# A minibinder against a Methylobacterium nucleotidyl transferase domain

The target was a polymerase nucleotidyl transferase domain-containing protein from Methylobacterium, represented by this sequence: MTKPASVAELVPATGEYPALKTLLKRIEAVYAPEDVLLFGSRAKGTAGPDSDWDLLVVLPDDADERLLDPLLGYETQRGSGIYADVLCSFKSEFLADLGVANSRTRDIAGHAVRVFSR

The starting design was a 90-residue minibinder: MTIKELKKKFEESSPESRTYRELRYLYFKYHEEFKEFRKDIRRVAEDLNPEDRIEKFFELAEKNAKNNPELFVLDLFFILRLIERLKEKQ

A model of the two together, with the target as the first chain:
Amino acid sequence: MTKPASVAELVPATGEYPALKTLLKRIEAVYAPEDVLLFGSRAKGTAGPDSDWDLLVVLPDDADERLLDPLLGYETQRGSGIYADVLCSFKSEFLADLGVANSRTRDIAGHAVRVFSR
Amino acid sequence: MTIKELKKKFEESSPESRTYRELRYLYFKYHEEFKEFRKDIRRVAEDLNPEDRIEKFFELAEKNAKNNPELFVLDLFFILRLIERLKEKQ
């Protein structure tokens, strides 16, 4: 079985979350992503009022690898009106991890919601 | 390699000595533990003067990592980047 060619094939669910509006605008400006995925308790519907928002930013493969810096994700979410954990990955590497047992990609794909796509 | 040895080696190096892809792997693997560390760092940065921050940051990384050298590498990278960013604001 070949790997999916796109994030949309892997994560078909989409959704809009008003609380993410400001953060998603910042992510678009900073990262120029192909997709942004919401995962974790907010995507599963198990979140409490104080739960973090868990986001994965999927980059085109030609993006600057310095965008993978965890400090950049932290700075991008500050002042956005929510507290979020902003993970980041190149598209090909995110999709390749489907072949890894117990990978974060397999976990995310099982419940994530696409909140931005180009 | 022990946590103590890694801490000393990391203090002697720069962030450019680590690949961002290795750090992406660690971040994905230890995402939940790293969130807790980041929350502690945020509080410390607000409450301490610059002179006391560095040692406290390393103390928090040791507490968070609990002898897990991979998690300690992720925590240290974040600390180094944060220190660099704080120096740029001065």

The site combined a strand surface around target Leu56 and Leu87, a helical stretch bearing Leu68, Pro70, Leu71 and Tyr74, and an acidic patch of Asp52, Asp54 and Asp85. The binder met it with its second and fourth helices. All structures and binding effects described here were computed, and none was measured. Each candidate introduced substitutions into the running best, initially the starting design, and was compared with it.

## The second helix and the target's strands

The first candidate combined F28Y and K35P. Binder Phe28 had lain against target Leu56, Leu87, Cys88, Ser89 and Arg104, while binder Lys35 formed salt bridges with target Asp52 and Asp54. The calculation strongly disfavored the pair and produced no reliable complex. Proline may have disrupted the helix while removing a useful charge, although the added hydroxyl could also have contributed.

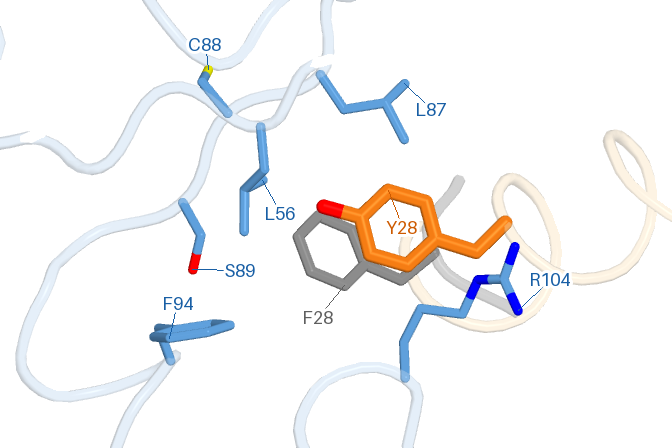
F28Y is shown near target Leu56, Leu87 and Arg104, with the old side chain gray, the new one orange and target residues blue, as in all close-ups. Here and below, any dashes link polar atoms that lie close in one sampled model; the text follows the consensus of the predictions, so the two can differ.

In R24N with R42M, binder Arg24 had contacted target Leu68, Ser89 and Asp97, and binder Arg42 had only grazed target Tyr74 and Tyr83. This candidate was predicted to bind more tightly and became the running best. Binder Asn24 kept the Leu68 contact and hydrogen-bonded to the backbone of target Cys88, while binder Met42 settled against Tyr74. A short amide suits an exposed strand backbone, and methionine suits an aromatic ring, so either may have helped.

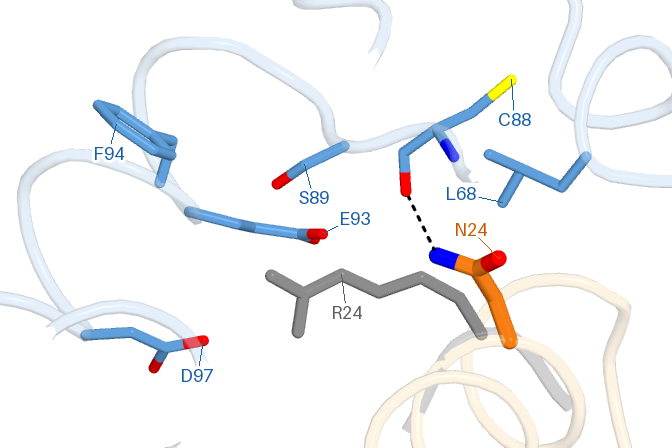
R24N is shown with target Leu68, Cys88, Ser89 and Asp97.

Y20V and M42R followed. Binder Tyr20 had spanned target Glu65, Arg66, Leu68 and Asp69, and binder Met42 had rested on target Tyr74. Weaker binding was predicted. The valine reached only Leu68 and Asp69, and the arginine lay against target Tyr83 instead of Tyr74. Reduced coverage at position 20 was a plausible cause.

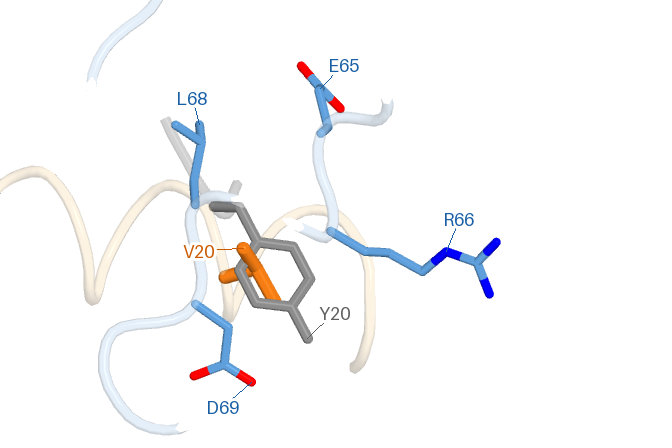
Y20V is shown with target Glu65, Arg66, Leu68 and Asp69.

Another candidate carried Y27R, K35P, R81K and L82V. Binder Tyr27 had touched target Pro70, Asp85 and Leu87, and binder Lys35 the acidic patch. On the binder's fourth helix, Arg81 had engaged target Asp69 and Leu71, which Leu82 also brushed. The combination was predicted to be highly deleterious. The binder shifted, and although its new arginine paired with Asp85, the other three replacements made no stable contact. Lost salt bridges and a proline within the helix probably outweighed that pairing.

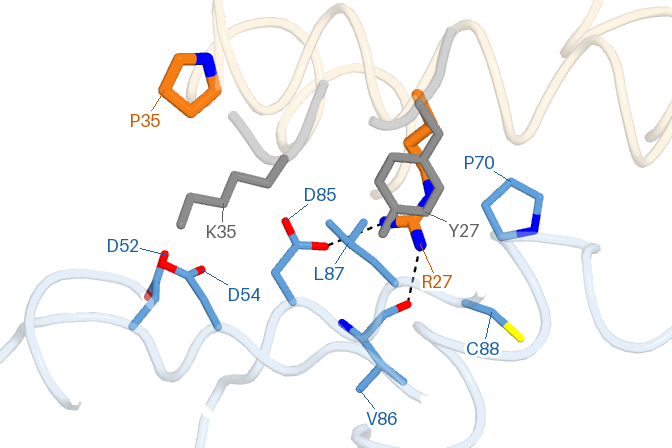
Y27R and K35P are shown with target Asp52, Asp54, Pro70, Asp85 and Leu87.

## The surface around target Phe39

E22S, H31F, I41V and R85A were tested together. Binder His31 had touched target Phe39 and Leu87 and hydrogen-bonded to Arg104, while binder Arg85 had contacted target Leu71 and paired with Glu75. Binder Glu22 and Ile41 had made no lasting contact. The calculation favored the set, which became the running best. Binder Phe31 covered target Phe39, Asp54, Asp85, Leu87 and Arg104, whereas the alanine gave up the Glu75 salt bridge and positions 22 and 41 stayed clear of the target. Broader packing by the nonpolar ring was a likely explanation, but its contribution was not isolated.

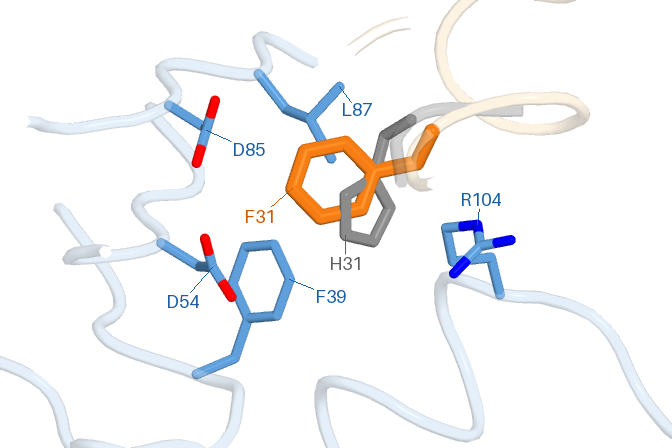
H31F is shown with target Phe39, Asp54, Asp85, Leu87 and Arg104.

The next substitutions were N24Q, K29L, F31L and R81H. They replaced the binder's Asn24, bonded to the target Cys88 backbone; Lys29, which grazed target Arg104; the broadly packed Phe31; and Arg81, paired with target Asp69. Binding was predicted to be much weaker. Glutamine lost the backbone bond, the leucine at 29 lost contact, and the leucine at 31 reached only target Phe39 and Leu87. Histidine retained just a hydrogen bond to Asp69. Similar chemistry apparently did not make up for altered length and shape.

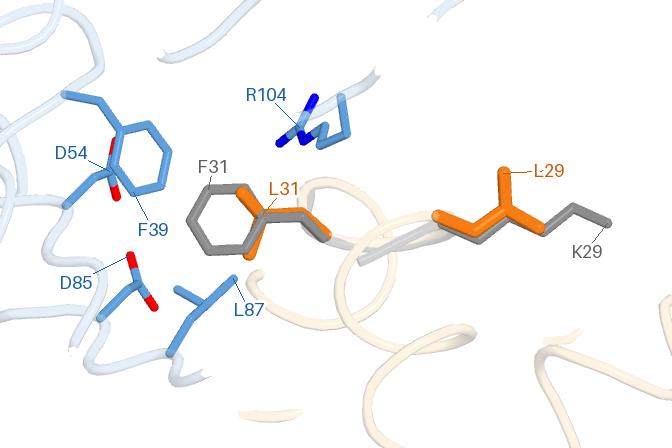
F31L and K29L are shown with target Phe39, Asp54, Asp85, Leu87 and Arg104.

## Contacts around target Leu68 and Pro70

Y20V was then paired with L23F. Binder Tyr20 had covered target Glu65, Arg66, Leu68 and Asp69, while binder Leu23 had no steady partner. This candidate was strongly disfavored by the calculation. The valine again reached only Leu68 and Asp69, and the phenylalanine found nothing to touch. Lost coverage probably contributed, though the contacts did not clearly explain the size of the effect.

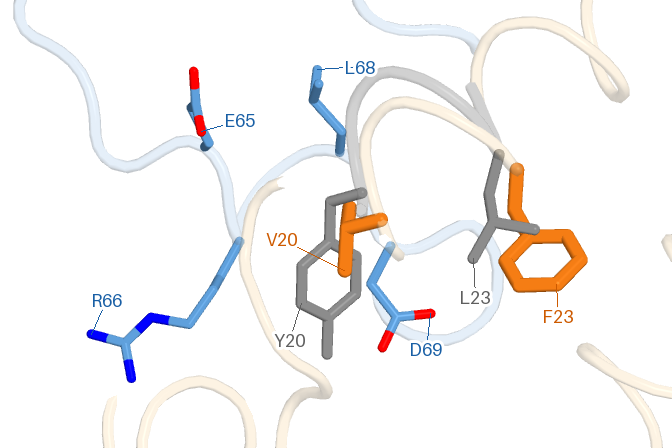
Y20V and L23F are shown with target Glu65, Arg66, Leu68 and Asp69.

Y20L, Y27A, F28M and F77K replaced four binder aromatics. Tyr20 had lain along the helix at target Leu68; Tyr27 against target Pro70, Val86 and Leu87; Phe28 against target Leu56, Leu87, Cys88 and Arg104; and Phe77 against target Pro70. The predicted effect was severely deleterious. Leucine kept only Glu65 and Leu68 of the target, alanine scarcely reached Leu87, methionine kept Leu56 and Arg104, and lysine lost contact. The cumulative loss of packing was the likely reason.

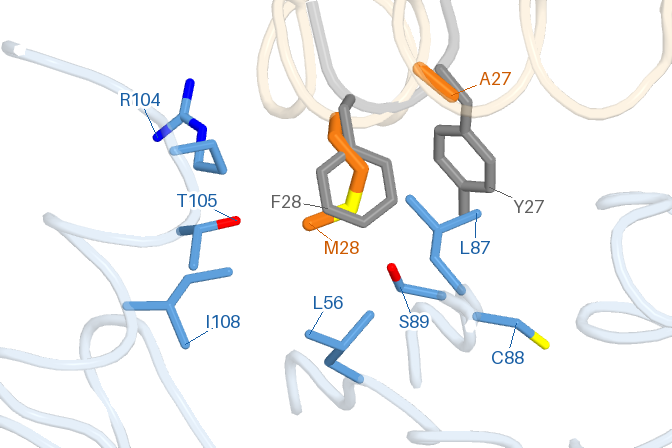
F28M and Y27A are shown with target Leu56, Leu87, Cys88 and Arg104.

Y27A also appeared with L86E. Besides its packing, binder Tyr27 had hydrogen-bonded to the backbone of target Val86, whereas binder Leu86 had no persistent contact. The pair was predicted to bind more weakly. Alanine barely met target Leu87, and the glutamate stayed off the target, suggesting that the missing tyrosine was the main cost.

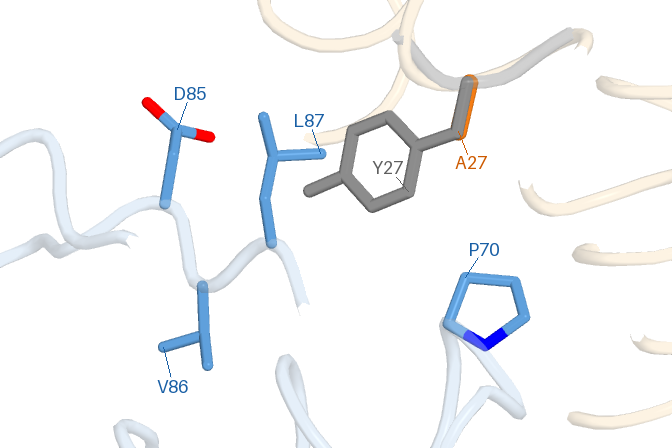
Y27A is shown with target Pro70, Asp85, Val86 and Leu87.

## The acidic patch and target Tyr74

F34I, K35N, M42W and L82W came next. Binder Phe34, Met42 and Leu82 had rested on target Pro70, Tyr74 and Leu71, respectively, and binder Lys35 had bridged target Asp52, Asp54 and Asp85. The calculation disfavored this candidate by a wide margin. Asparagine kept only a hydrogen bond to Asp85, and neither the isoleucine nor the tryptophans held a contact. A neutral amide probably suited the clustered aspartates poorly, and extra bulk brought no extra packing.

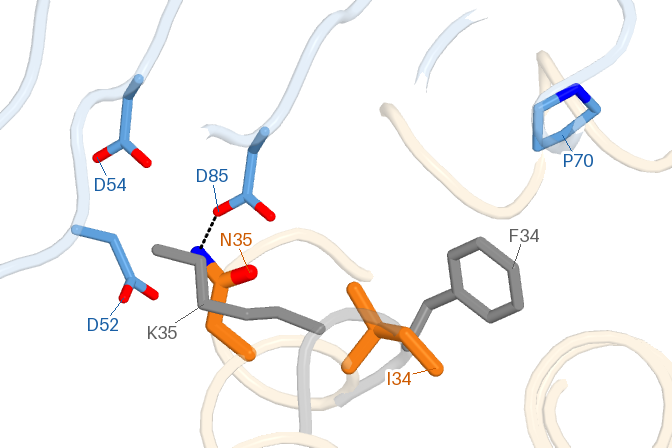
K35N and F34I are shown with target Asp52, Asp54, Pro70 and Asp85.

L23F and M42R altered binder Leu23, which had no regular partner, and binder Met42, which lay on target Tyr74. Together they were predicted to be neutral, and the running best was retained. The phenylalanine remained out of contact, while the arginine lay against target Tyr74 and Tyr83. Both long side chains seemed acceptable at 42, which pointed toward Y20V as the liability in the earlier pairs containing these substitutions.

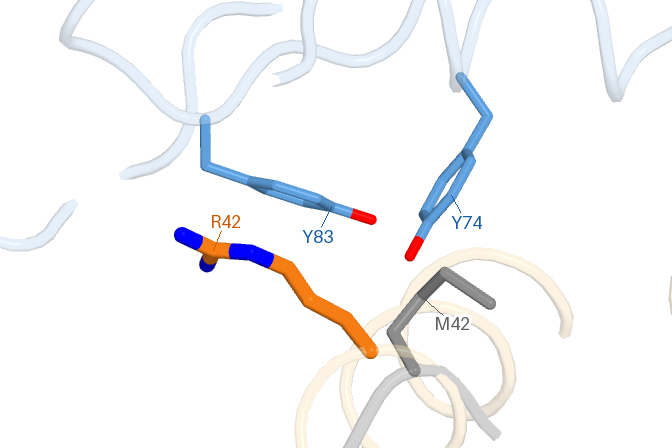
M42R is shown with target Tyr74 and Tyr83.

## Both binder helices along the target's strands and helices

Y27A with R81E removed binder Tyr27 from target Pro70, Val86 and Leu87, and reversed the charge of binder Arg81, the partner of target Asp69. The calculation predicted weaker binding. Alanine again made little contact, and glutamate still touched target Leu71 but placed a negative charge beside Asp69. Repulsion was plausible, yet the outcome resembled that of Y27A with L86E, leaving the cost of the reversal uncertain.

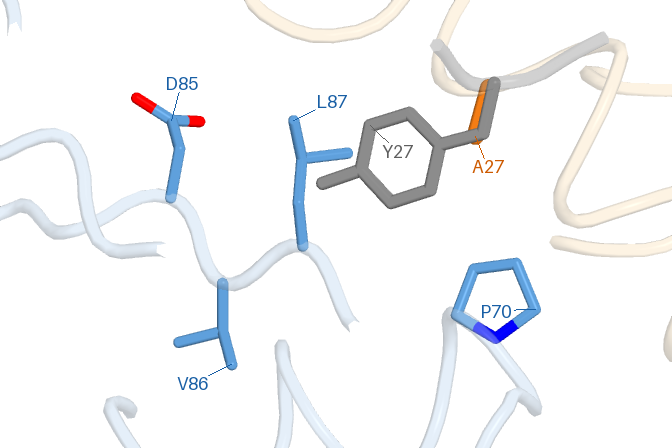
Y27A is shown beside target Pro70, Asp85, Val86 and Leu87.

Y20N and F28Y changed binder Tyr20, spread from target Glu65 to Asp69, and binder Phe28, seated on target Leu56, Leu87, Cys88 and Arg104. This candidate was predicted to bind far more weakly. Asparagine reached only Glu65 and Leu68. The new tyrosine hydrogen-bonded to the Cys88 backbone but left Leu56, suggesting that its hydroxyl fitted this largely nonpolar spot poorly, although position 20 may have shared the blame.

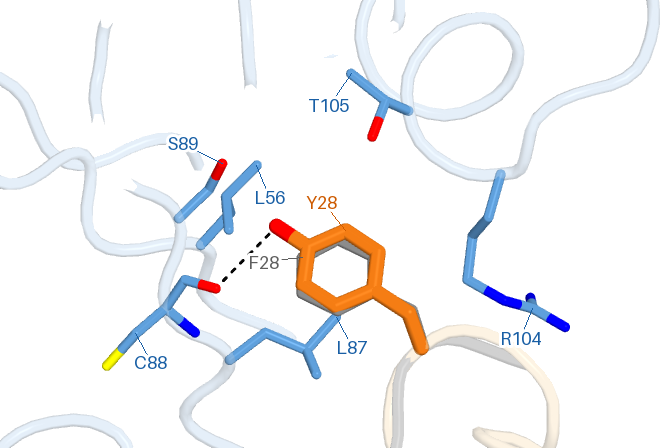
F28Y is shown with target Leu56, Leu87, Cys88 and Arg104.

For R38I with F77H, the outgoing binder Arg38 had hydrogen-bonded to target Tyr83 and paired with Asp85, while binder Phe77 had touched target Pro70. The substitutions were predicted to be beneficial and were carried into the running best. Binder Ile38 packed against target Tyr74, the histidine made no steady contact, and binder Glu46 gained a salt bridge with target Arg78. Nonpolar packing may have been worth more than the arginine's polar bonds, but neither substitution was tested alone.

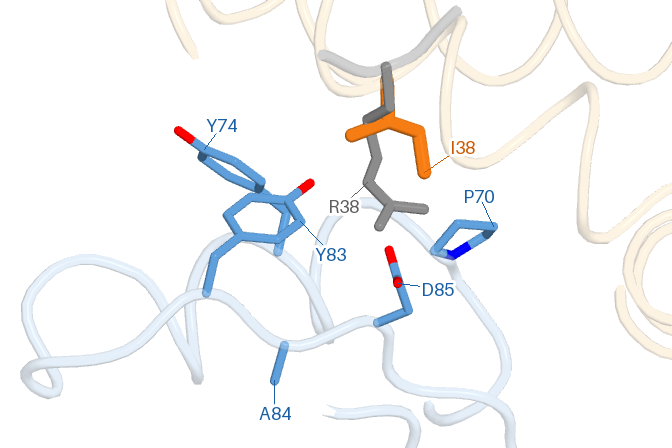
R38I is shown with target Tyr74, Tyr83 and Asp85.

R21E, N24D, E46L and F78Y were then combined. Binder Arg21 had contacted target Phe90 and Glu93, binder Asn24 the target Cys88 backbone, binder Glu46 target Arg78, and binder Phe78 target Pro70 and Leu71. The set was heavily disfavored by the calculation, and no dependable binding arrangement emerged. Adding acids near an acidic surface while removing salt bridges was a possible cause.

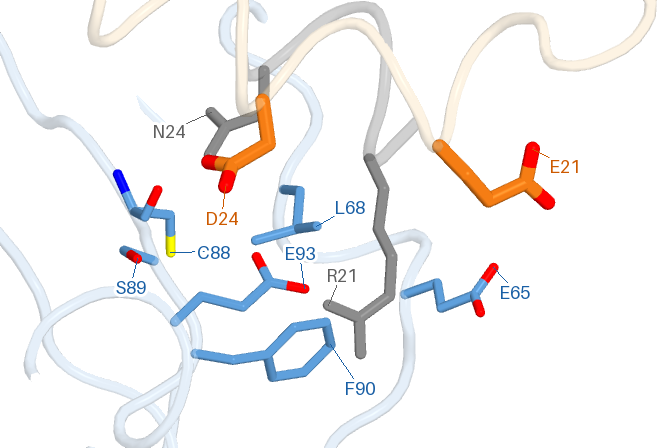
R21E and N24D are shown with target Glu65, Leu68, Cys88, Phe90 and Glu93.

Y20H, N24W, E32Y and K39W affected binder Tyr20 and Asn24, both against target Leu68; binder Glu32, which grazed target Arg104; and binder Lys39, which engaged target Asp52 and Tyr83. The predicted effect was strongly deleterious. The binder could not be placed with confidence, so crowding at position 24 and the lost charge at 39 remained conjectures.

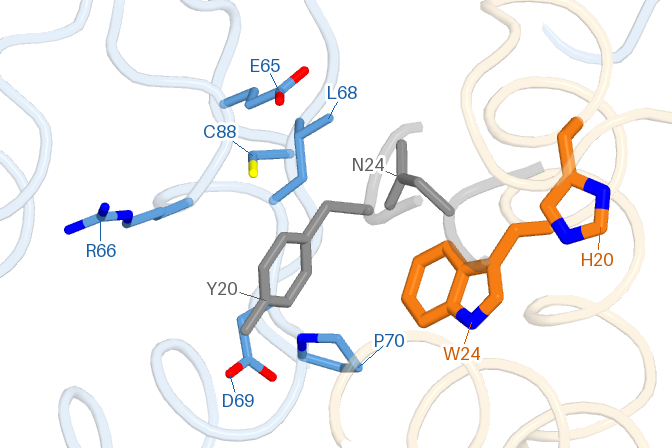
N24W and Y20H are shown with target Glu65, Leu68, Asp69 and Cys88.

Y20V with K39R replaced binder Tyr20, along the target Glu65 to Asp69 stretch, and binder Lys39, beside target Asp52 and Tyr83. It was predicted to bind more weakly. Arginine preserved both of the lysine's contacts, whereas valine touched only Glu65 and Leu68, again implicating the lost ring.

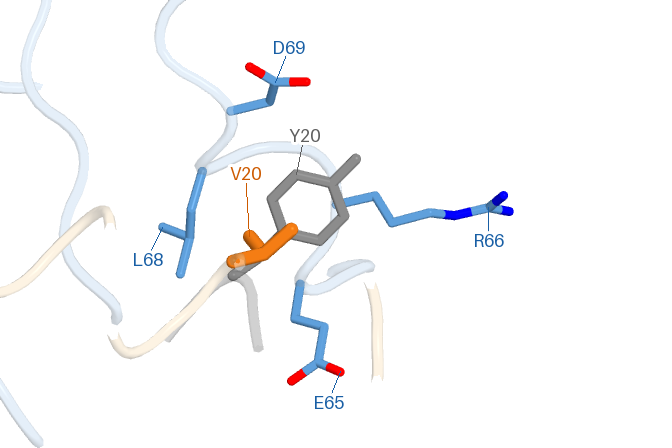
Y20V is shown against target Glu65, Arg66, Leu68 and Asp69.

## What the target asked of a binder

The best design overall carried E22S, R24N, H31F, R38I, I41V, R42M, F77H and R85A. It had a confidently modelled interface and was predicted to bind much more tightly than the starting design.

Its sequence was: MTIKELKKKFEESSPESRTYRSLNYLYFKYFEEFKEFIKDVMRVAEDLNPEDRIEKFFELAEKNAKNNPELFVLDLHFILRLIEALKEKQ

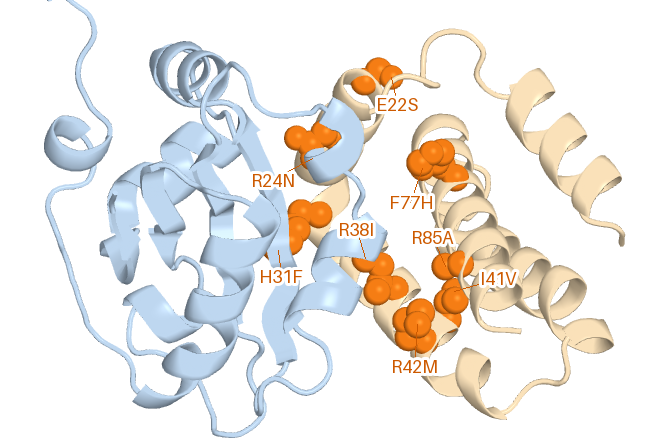
The final complex is shown with the target pale blue, the binder pale orange and side chains that differ from the start as orange spheres.

Because substitutions always came in groups, preferences at single positions were inferred. The predictions favored an aromatic row on the binder's second helix: Tyr20 over the helix at target Leu68, Tyr27 between target Pro70 and Leu87, Phe28 on target Leu56 and Leu87, and Phe31 on target Phe39. Around this row, they favored a short amide at binder position 24 for the target Cys88 backbone, isoleucine at 38 and a long side chain at 42 for target Tyr74, and positive charge at 35 and 39 for the acidic patch. The best design also kept binder Arg21 and Arg81 opposite target Glu93 and Asp69, and binder Phe34 and Phe78 on target Pro70.

The features to avoid, on these predictions, were smaller side chains in the aromatic row, a hydroxyl at 28, proline at 35, longer or bulkier residues at 24, and acids facing the target's own carboxylates.